# Editing a nanobody against a Flavobacterium DUF3887 protein

The target is a DUF3887 domain-containing protein from Flavobacterium.

Target sequence, possibly a single domain: MKKIFYFFTVVLFVSCQFNGTNVNEESKKGEAEKVAEVLYTDIAKQDFKKAEMLFGDKFFEVTTREDLQKMFTMLNEKLGNYKSRKLANWQTTSTVGTNPATNYVLVYTVEYDKFSAEEKIILSKVDDDIKILGYNVNSKAFLN

Starting nanobody, numbered sequentially like the target: EVQLVESGGGLVQAGGSLRLSCVASGINFMYLTEAWYRQPPGNERDWVATIRLSGTNYADSVKGRFTVSRDNAKNTLYLQMNSLEPEDTATYYCWDAQNNIWGQGTLVTVSS

Co-folded model of the target and the binder:
């Protein structure tokens, strides 16, 4: 009986190599919000070429740089100039182990001159850089 | 949360036409890139058409017969399918690249 108990314990400790997942860490939120601050600063200045530099290769696999520039111009025309934002929701996921990854989602309520919008920013850490992979703007401004 | 719902599928004779719709679930958002895919029975999902702010692109097999368009006021993506062939039989899906979300699909059956 004691020998079986020891083998059971040793096997459990030795076999506890696994991938871990950490969610909603405040430090990861802060990392993503720093990128969002640069994005909205560039939008506020209408420096859309500079804003484009925040977007990663994965974003451009399905969307061209020309389309992103057209989107920024259209947002400015339909929503007006940027005024302020408020973080409404966020989520982060970090995995460790064989395929480490950090993914970020930020949802802002954004005030512009003409309309407000709900804006979702999807980011991922690529090497040491955090890049935008998705950017979605939901507003009543697009009904017309 | 954005959800996509396709409709407009059904049974149609070869040479006929159908118009598929893809509606975002009551939330209006600015699209950048949206696409139509199809999955023929027993096969993998194939690209059909893409719409971007800069224009549209089509798979060679549908070029000239299919037209993708968007009505931003209705928050709806369309696929107009003309001159349908039995090989167009598939479940058709819309995809929004920015959110990486798919609709549930709408079945199109083209009979000879």
């Amino acid at each position: 009986m004691k020998k079986i108990f020891y083998f059971f314990t040793v096997v459990l400790f030795v076999s506890c190599q696994f991938n871990g997942t950490n969610v909603n860490e405040e430090s990861k939120k802060g990392e993503a919000e720093k990128v969002a601050e640069v994005l909205y600063t560039d939008i506020a200045k209408q420096d859309f070429k500079k804003a484009e530099m925040l977007f990663g290769d994965k974003f451009f696999e399905v969307t061209t740089r020309e389309d992103l520039q057209k989107m920024f111009t259209m947002l400015n025309e339909k929503l007006g100039n940027y005024k302020s934002r408020k973080l409404a929701n966020w989520q982060t996921t970090s995995t460790v182990g064989t395929n480490p990854a950090t993914n970020y989602v930020l949802v802002y309520t954004v005030e512009y001159d003409k309309f407000s919008a709900e804006e979702k920013i999807i980011l991922s850490k690529v090497d040491d850089d955090i890049k935008i992979l998705g950017y979605n703007v939901n507003s009543k401004a697009f009904l017309n | 949360e954005v959800q996509l719902v396709e409709s407009g599928g059904g049974l149609v004779q070869a040479g006929g036409s159908l118009r598929l719709s893809c509606v975002a679930s009551g939330i209006n958002f600015m699209y950048l890139t949206e696409a139509w895919y199809r999955q023929p029975p027993g096969n993998e999902r194939d690209w059909v058409a893409t719409i971007r702010l800069s224009g549209t692109n089509y798979a060679d097999s549908v070029k000239g017969r299919f037209t993708v368009s968007r009505d931003n006021a209705k928050n709806t993506l369309y696929l107009q399918m003309n001159s349908l062939e039995p090989e167009d039989t598939a479940t058709y899906y819309c995809w929004d690249a920015q959110n990486n979300i798919w609709g549930q699909g709408t079945l199109v059956t083209v009979s000879s």

All structures and binding outcomes here are computed predictions, not measurements.

## I27T+N99T

Binder I27 rests against target N138, and binder N99 hydrogen-bonds to target N136. What does threonine at both positions do?

Prediction: The pair is predicted to be harmless, and the starting design remains the current lead. T27 hydrogen-bonds to target N138, T99 loses steady contact, and binder Q98 shifts its hydrogen bond from target T63 to the target's Y135 backbone. Gains and losses may cancel.

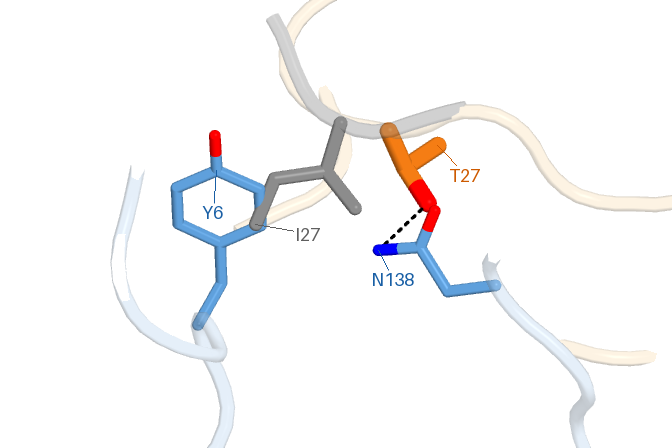
I27T near target Y6 and N138, with the old side chain gray, the new orange and the target blue. Throughout, dashed lines are the polar contacts of just the one model drawn; the text follows the consensus of the predictions, so the two can differ.

## N28H+R52V

Binder N28 makes backbone hydrogen bonds to target N138 and S139 and touches L143. Binder R52 hydrogen-bonds to the target's V62 backbone. How do histidine and valine compare?

Prediction: This design ranks worse and is dropped. It has no reliable pose. Valine cannot make arginine's side-chain hydrogen bond, but either edit could be responsible.

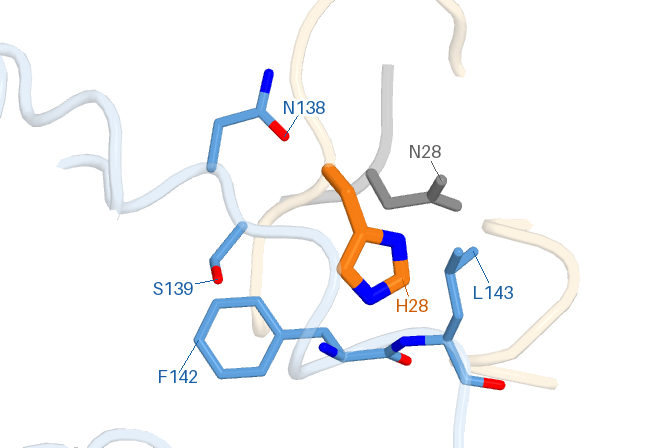
An overlay of N28H beside target N138, S139, F142 and L143.

## N28S+N99D

Binder N28 lies along target N138, S139 and L143, while binder N99 bonds to target N136. What if the first shrinks and the second turns acidic?

Prediction: The combination is computed to be unfavorable and is discarded. Its placement is uncertain, so contacts cannot explain why.

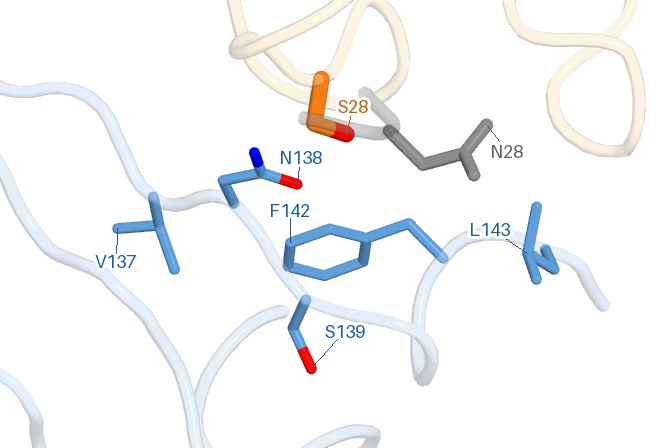
An overlay of N28S beside target V137, N138, S139, F142 and L143.

## N28F+R52K

Phenylalanine replaces binder N28 beside target L143, and lysine replaces binder R52, which bonds to target V62. How does this pairing fare?

Prediction: It ranks worse, with no dependable pose, and the current lead stands. Lysine keeps the charge but may lack arginine's hydrogen-bonding geometry, though its effect is not isolated.

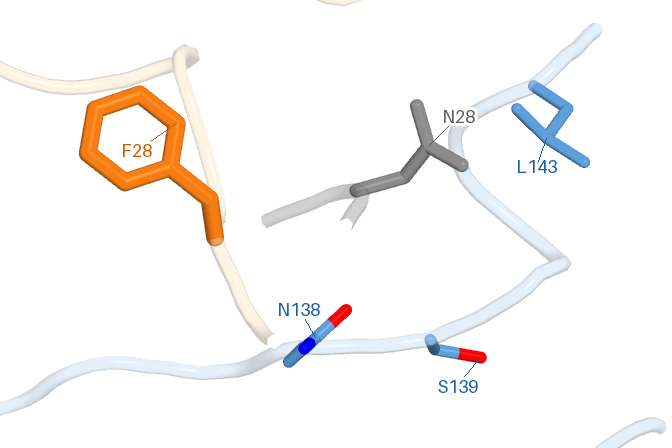
An overlay of N28F beside target N138, S139 and L143.

## L32P

In the binder's CDR1 loop, L32 nestles against target F59, T63 and M71. What happens with proline?

Prediction: The edit is predicted to be harmful and is dropped. No clear pose emerges; proline may distort the loop or leave this largely nonpolar patch underfilled.

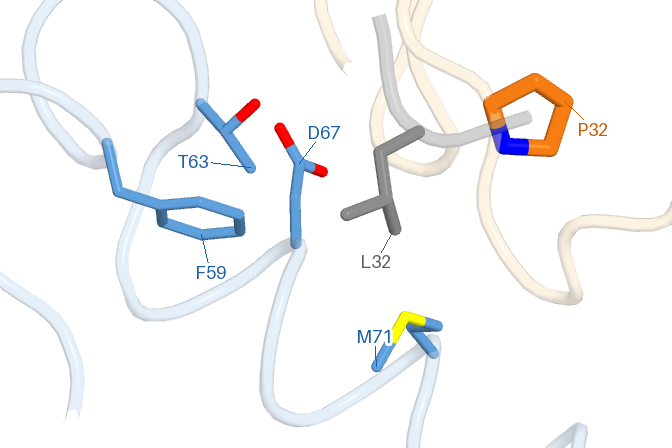
An overlay of L32P beside target F59, T63, D67 and M71.

## L32Y

How does tyrosine compare with binder L32 against the same target residues, F59, T63 and M71?

Prediction: Tyrosine ranks worse, so leucine stays. The pose is unreliable, but a rigid, polar-tipped ring may fit this patch poorly.

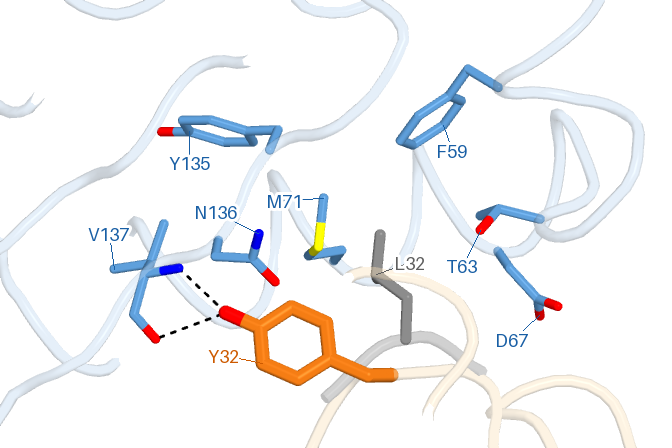
L32Y with nearby target residues, including F59, T63, D67 and M71.

## N28Y+L32M

Binder N28 contacts target N138, S139 and L143, and binder L32 contacts target F59, T63 and M71. What follows from tyrosine and methionine, respectively?

Prediction: The design ranks better and becomes the current lead. Y28 only grazes target N136, while M32 meets target T63 and M71. Binder M30 leaves target M74, L75 and F142, and binder Y31 takes over at M74 and F142. Flexible methionine may suit the patch better than proline or tyrosine, but neither edit can be credited alone.

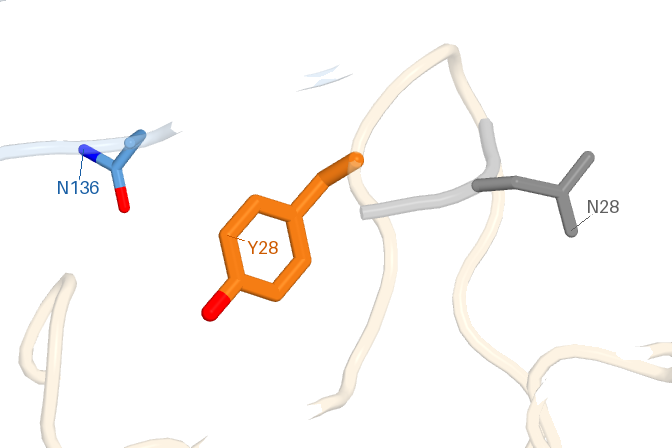
An overlay of N28Y beside target N136.

## S54R

In CDR2, binder S54 touches target E66 and hydrogen-bonds to target D67 through both backbone and side chain. How does arginine fare beside these acids?

Prediction: It is computed to be strongly unfavorable and is discarded. No trustworthy pose results. Serine's short-reaching hydroxyl may matter more than complementary charge.

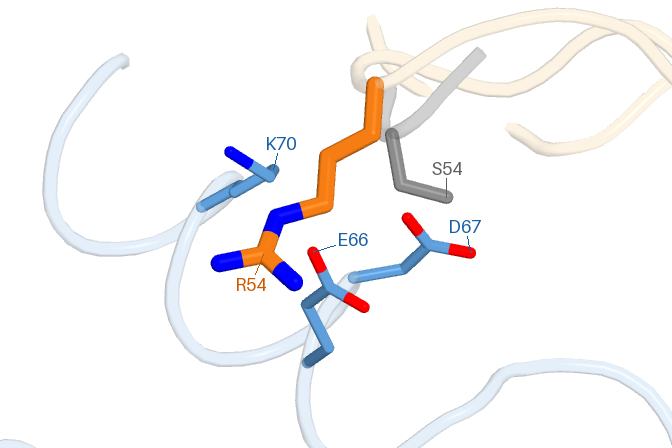
An overlay of S54R beside target E66, D67 and K70.

## F29Q+M30V

Binder F29 now leans on target F142 and L143, while binder M30 has no lasting contact. What do glutamine and valine change?

Prediction: These edits are predicted to be very helpful, and both join the current lead. V30 packs against target M71, M74 and F142, displacing binder Y31, while Q29 merely brushes the target. Binder Y28 gains a backbone hydrogen bond to target S139, and binder M32 reaches target F59 and L68. Compact valine may seat the loop on this hydrophobic surface, though Q29 could contribute too.

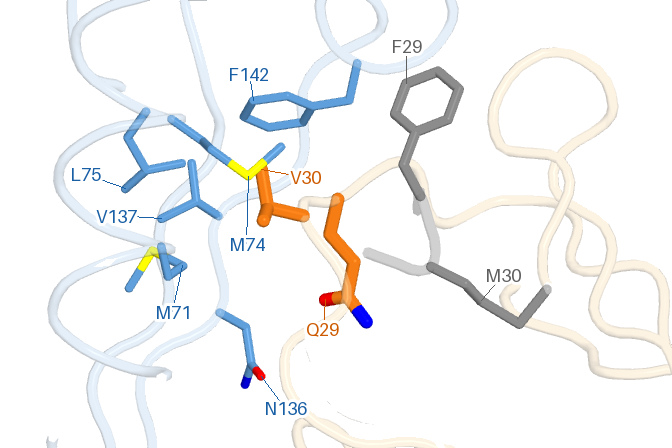
An overlay of F29Q+M30V beside target M71, M74, L75, N136, V137 and F142.

## Y28W+L53H

Binder Y28 bonds through its backbone to target N138 and S139 and lies against K140 and L143. Binder L53 covers target K70, M71 and M74, its backbone bonding to D67. How do tryptophan and histidine compare?

Prediction: The design ranks far worse and is set aside. It cannot be placed reliably, but polar histidine may be a poor partner for the target's methionines.

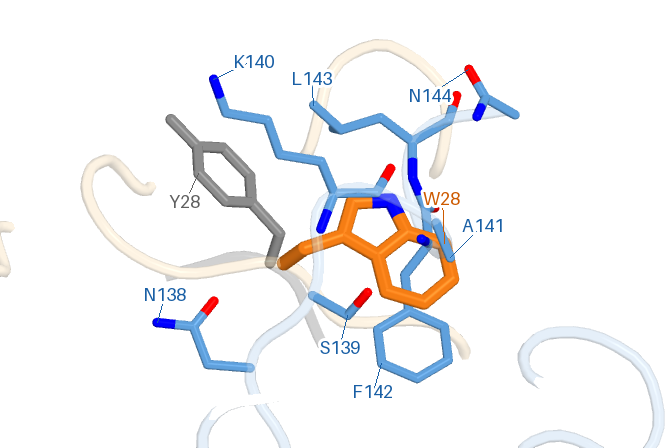
An overlay of Y28W beside target N138 through N144.

## Y28W

What does tryptophan alone do in place of binder Y28, which touches target K140 and L143?

Prediction: It ranks worse, so tyrosine stays. W28 keeps its backbone bonds but trades target K140 for F142, and binder L53 loses its bond to target D67. The larger ring may shift the binder. This smaller setback suggests L53H added harm in the previous design.

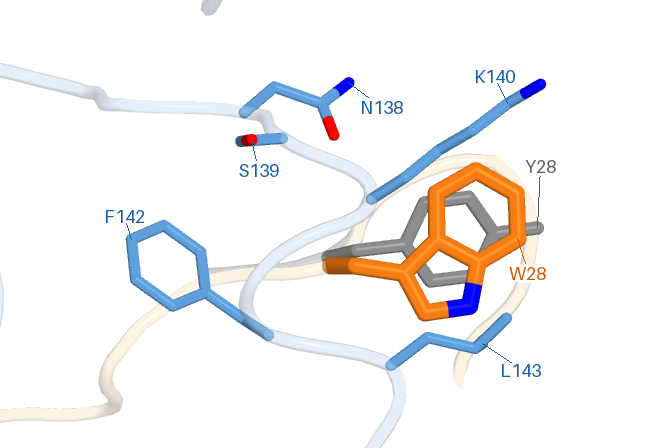
Y28W near target N138, S139, K140, F142 and L143.

## Y28F+L53F

Binder Y28 meets target K140 and L143, and binder L53 meets target D67, K70, M71 and M74. What if both become phenylalanine?

Prediction: The pair is predicted to be very harmful and is dropped. F28 loses target K140. F53 keeps its neighbours but loses the backbone bond to target D67, which also parts from binder M32 and R52. Extra bulk at 53 may push that helix away, though the missing hydroxyl at 28 could also matter.

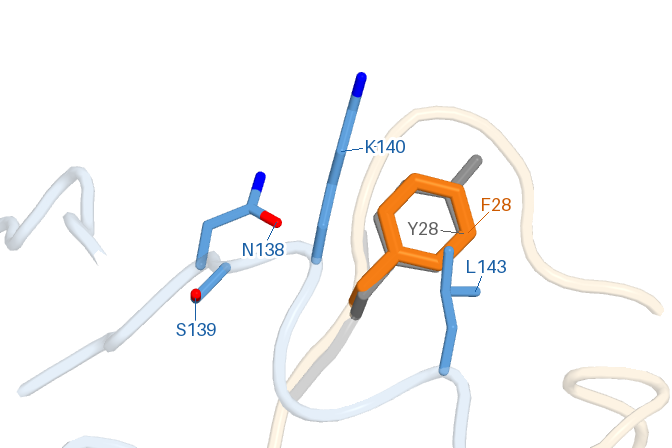
Y28F near target N138, S139, K140 and L143.

## Q29E+T33V

Binder Q29 skims target N136, V137 and F142. Binder T33 hydrogen-bonds to target T63 and the V62 backbone. What comes of adding a charge and removing a hydroxyl?

Prediction: The result is computed to be unfavorable, leaving the current lead unchanged. E29 hydrogen-bonds to target N136, but V33 only packs against V62 and T63. Binder M32 loses target D67, and binder L53 loses target M74 and its D67 bond. These losses may outweigh the gain.

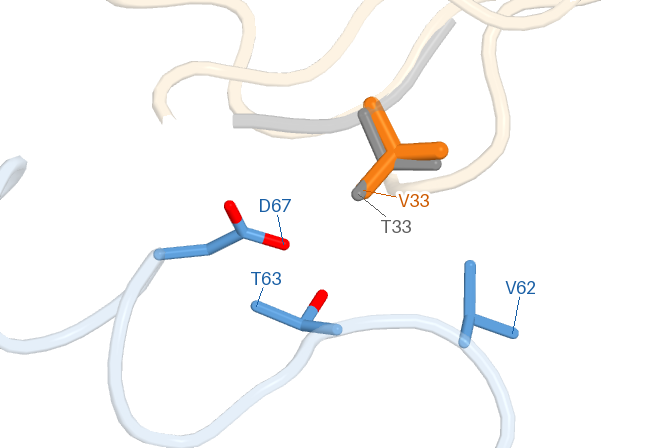
T33V near target V62, T63 and D67.

## S54P

Binder S54 holds target D67 by backbone and side-chain hydrogen bonds. What is proline's effect?

Prediction: Proline ranks far worse and is rejected. The pose is unresolved, but proline has neither a backbone NH nor a hydroxyl to offer target D67, a likely cause.

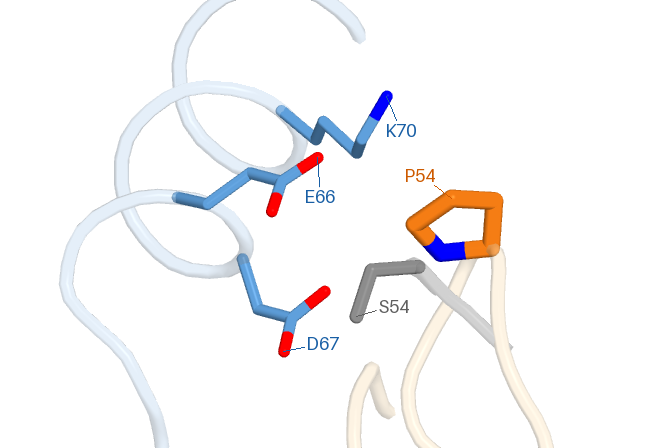
An overlay of S54P beside target E66, D67 and K70.

## T33I+W95F

Binder T33 bonds to target V62 and T63, and binder W95, in CDR3, rests on V62. How do isoleucine and phenylalanine fare?

Prediction: The design ranks about the same and is not adopted. I33 touches target V62 without hydrogen bonds, binder F95 and A97 lose that contact, and binder L53 loses its bond to target D67. The contacts do not explain this tolerance, which suggests threonine's bonds are not essential.

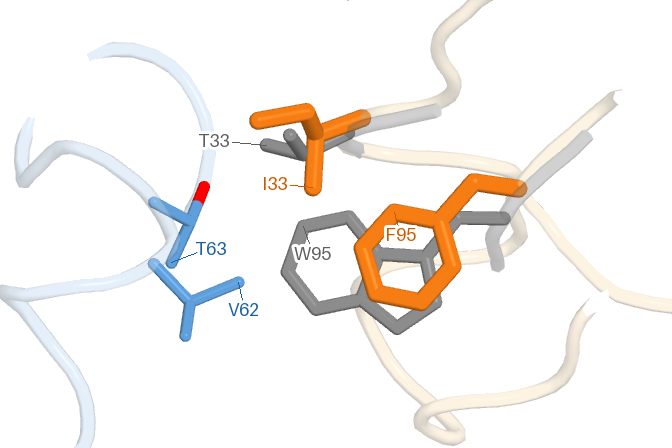
T33I+W95F near target V62 and T63.

## S54R with Q29 and V30 present

Binder S54 still bonds to target D67, but CDR1 has changed since arginine was tried. What does arginine do now?

Prediction: The edit is predicted to be harmful, so serine remains. R54 forms a salt bridge with target E66 but gives up the D67 hydrogen bonds. Binder M32 loses target D67 and L68, and binder T33 its bond to target T63. The charge pair apparently cannot compensate.

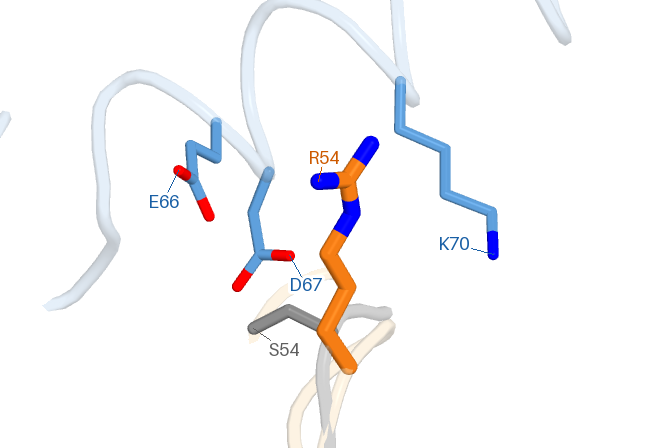
S54R near target E66, D67 and K70.

## L53V+N99T

Binder L53 spans target K70, M71 and M74 and bonds to D67, while binder N99 scarcely reaches target N136. What do valine and threonine bring?

Prediction: This design ranks far worse and is discarded. T99 packs against target N136, but V53 retains only target K70. Valine is probably too short for the methionines. N99T appeared earlier in a harmless pair, which points toward L53V without isolating it.

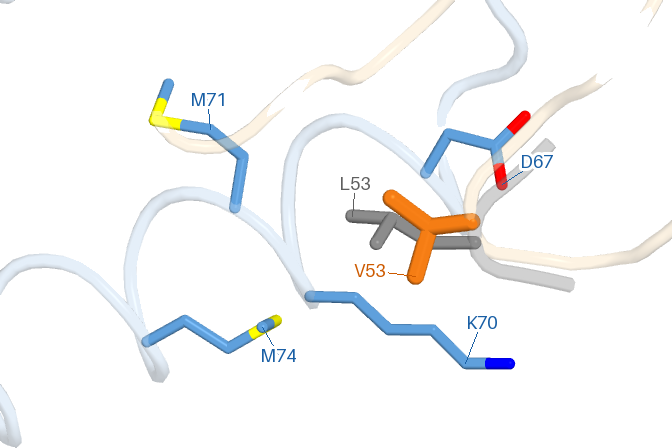
L53V near target D67, K70, M71 and M74.

## Y31F

Binder Y31 has no stable target contact in the current lead. Does removing its hydroxyl matter?

Prediction: The edit is computed to be favorable and is kept. F31 makes no stable contact either, so the contacts offer no explanation; an effect on loop shape is possible.

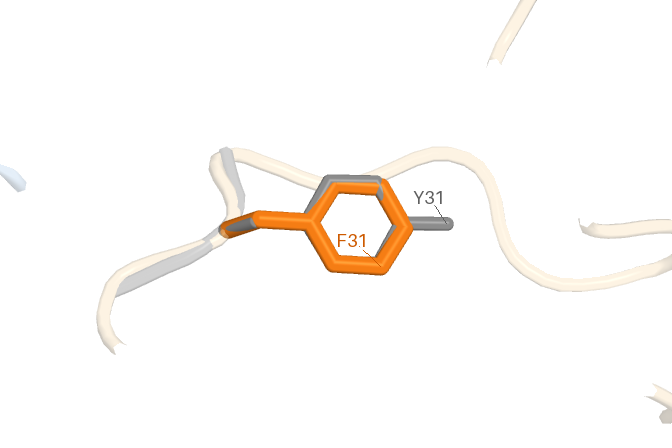
Y31F, with no target residue close enough to draw.

## N28Y+F29Q+M30V+Y31F+L32M

The best design carries these CDR1 edits and ranks far better than the start, with a confidently predicted interface.

Final sequence: EVQLVESGGGLVQAGGSLRLSCVASGIYQVFMTEAWYRQPPGNERDWVATIRLSGTNYADSVKGRFTVSRDNAKNTLYLQMNSLEPEDTATYYCWDAQNNIWGQGTLVTVSS

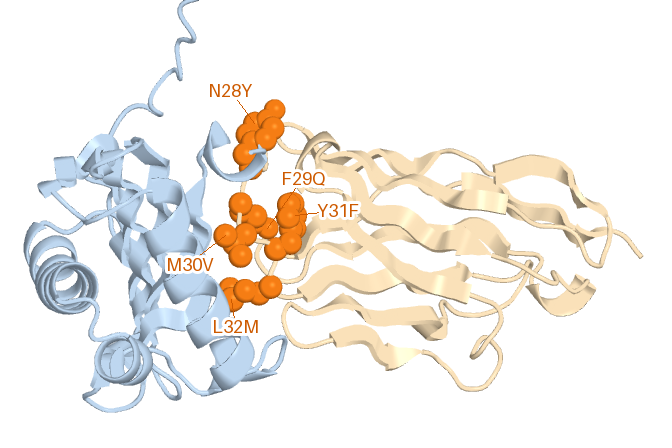
The final complex, with the target pale blue, the binder pale orange and the edited side chains as orange spheres.

## What the target wants

The predictions favor nonpolar, nonaromatic side chains around target M71: compact valine at binder position 30, flexible methionine at 32 and leucine at 53. They prefer tyrosine at binder 28, packing against target K140 and L143 with backbone bonds to N138 and S139, and serine at binder 54, bonding to target D67. Binder T33, R52, W95 and A97 gather around target V62, while binder Q98 and N99 hydrogen-bond to target N136. Phenylalanine is favored at binder 31 despite lacking steady contact.

In the binder, the predictions argue against proline or tyrosine at 32, proline or arginine at 54, and tryptophan at 28. Replacing R52 or L53 also looks unfavorable, although that evidence comes only from paired edits.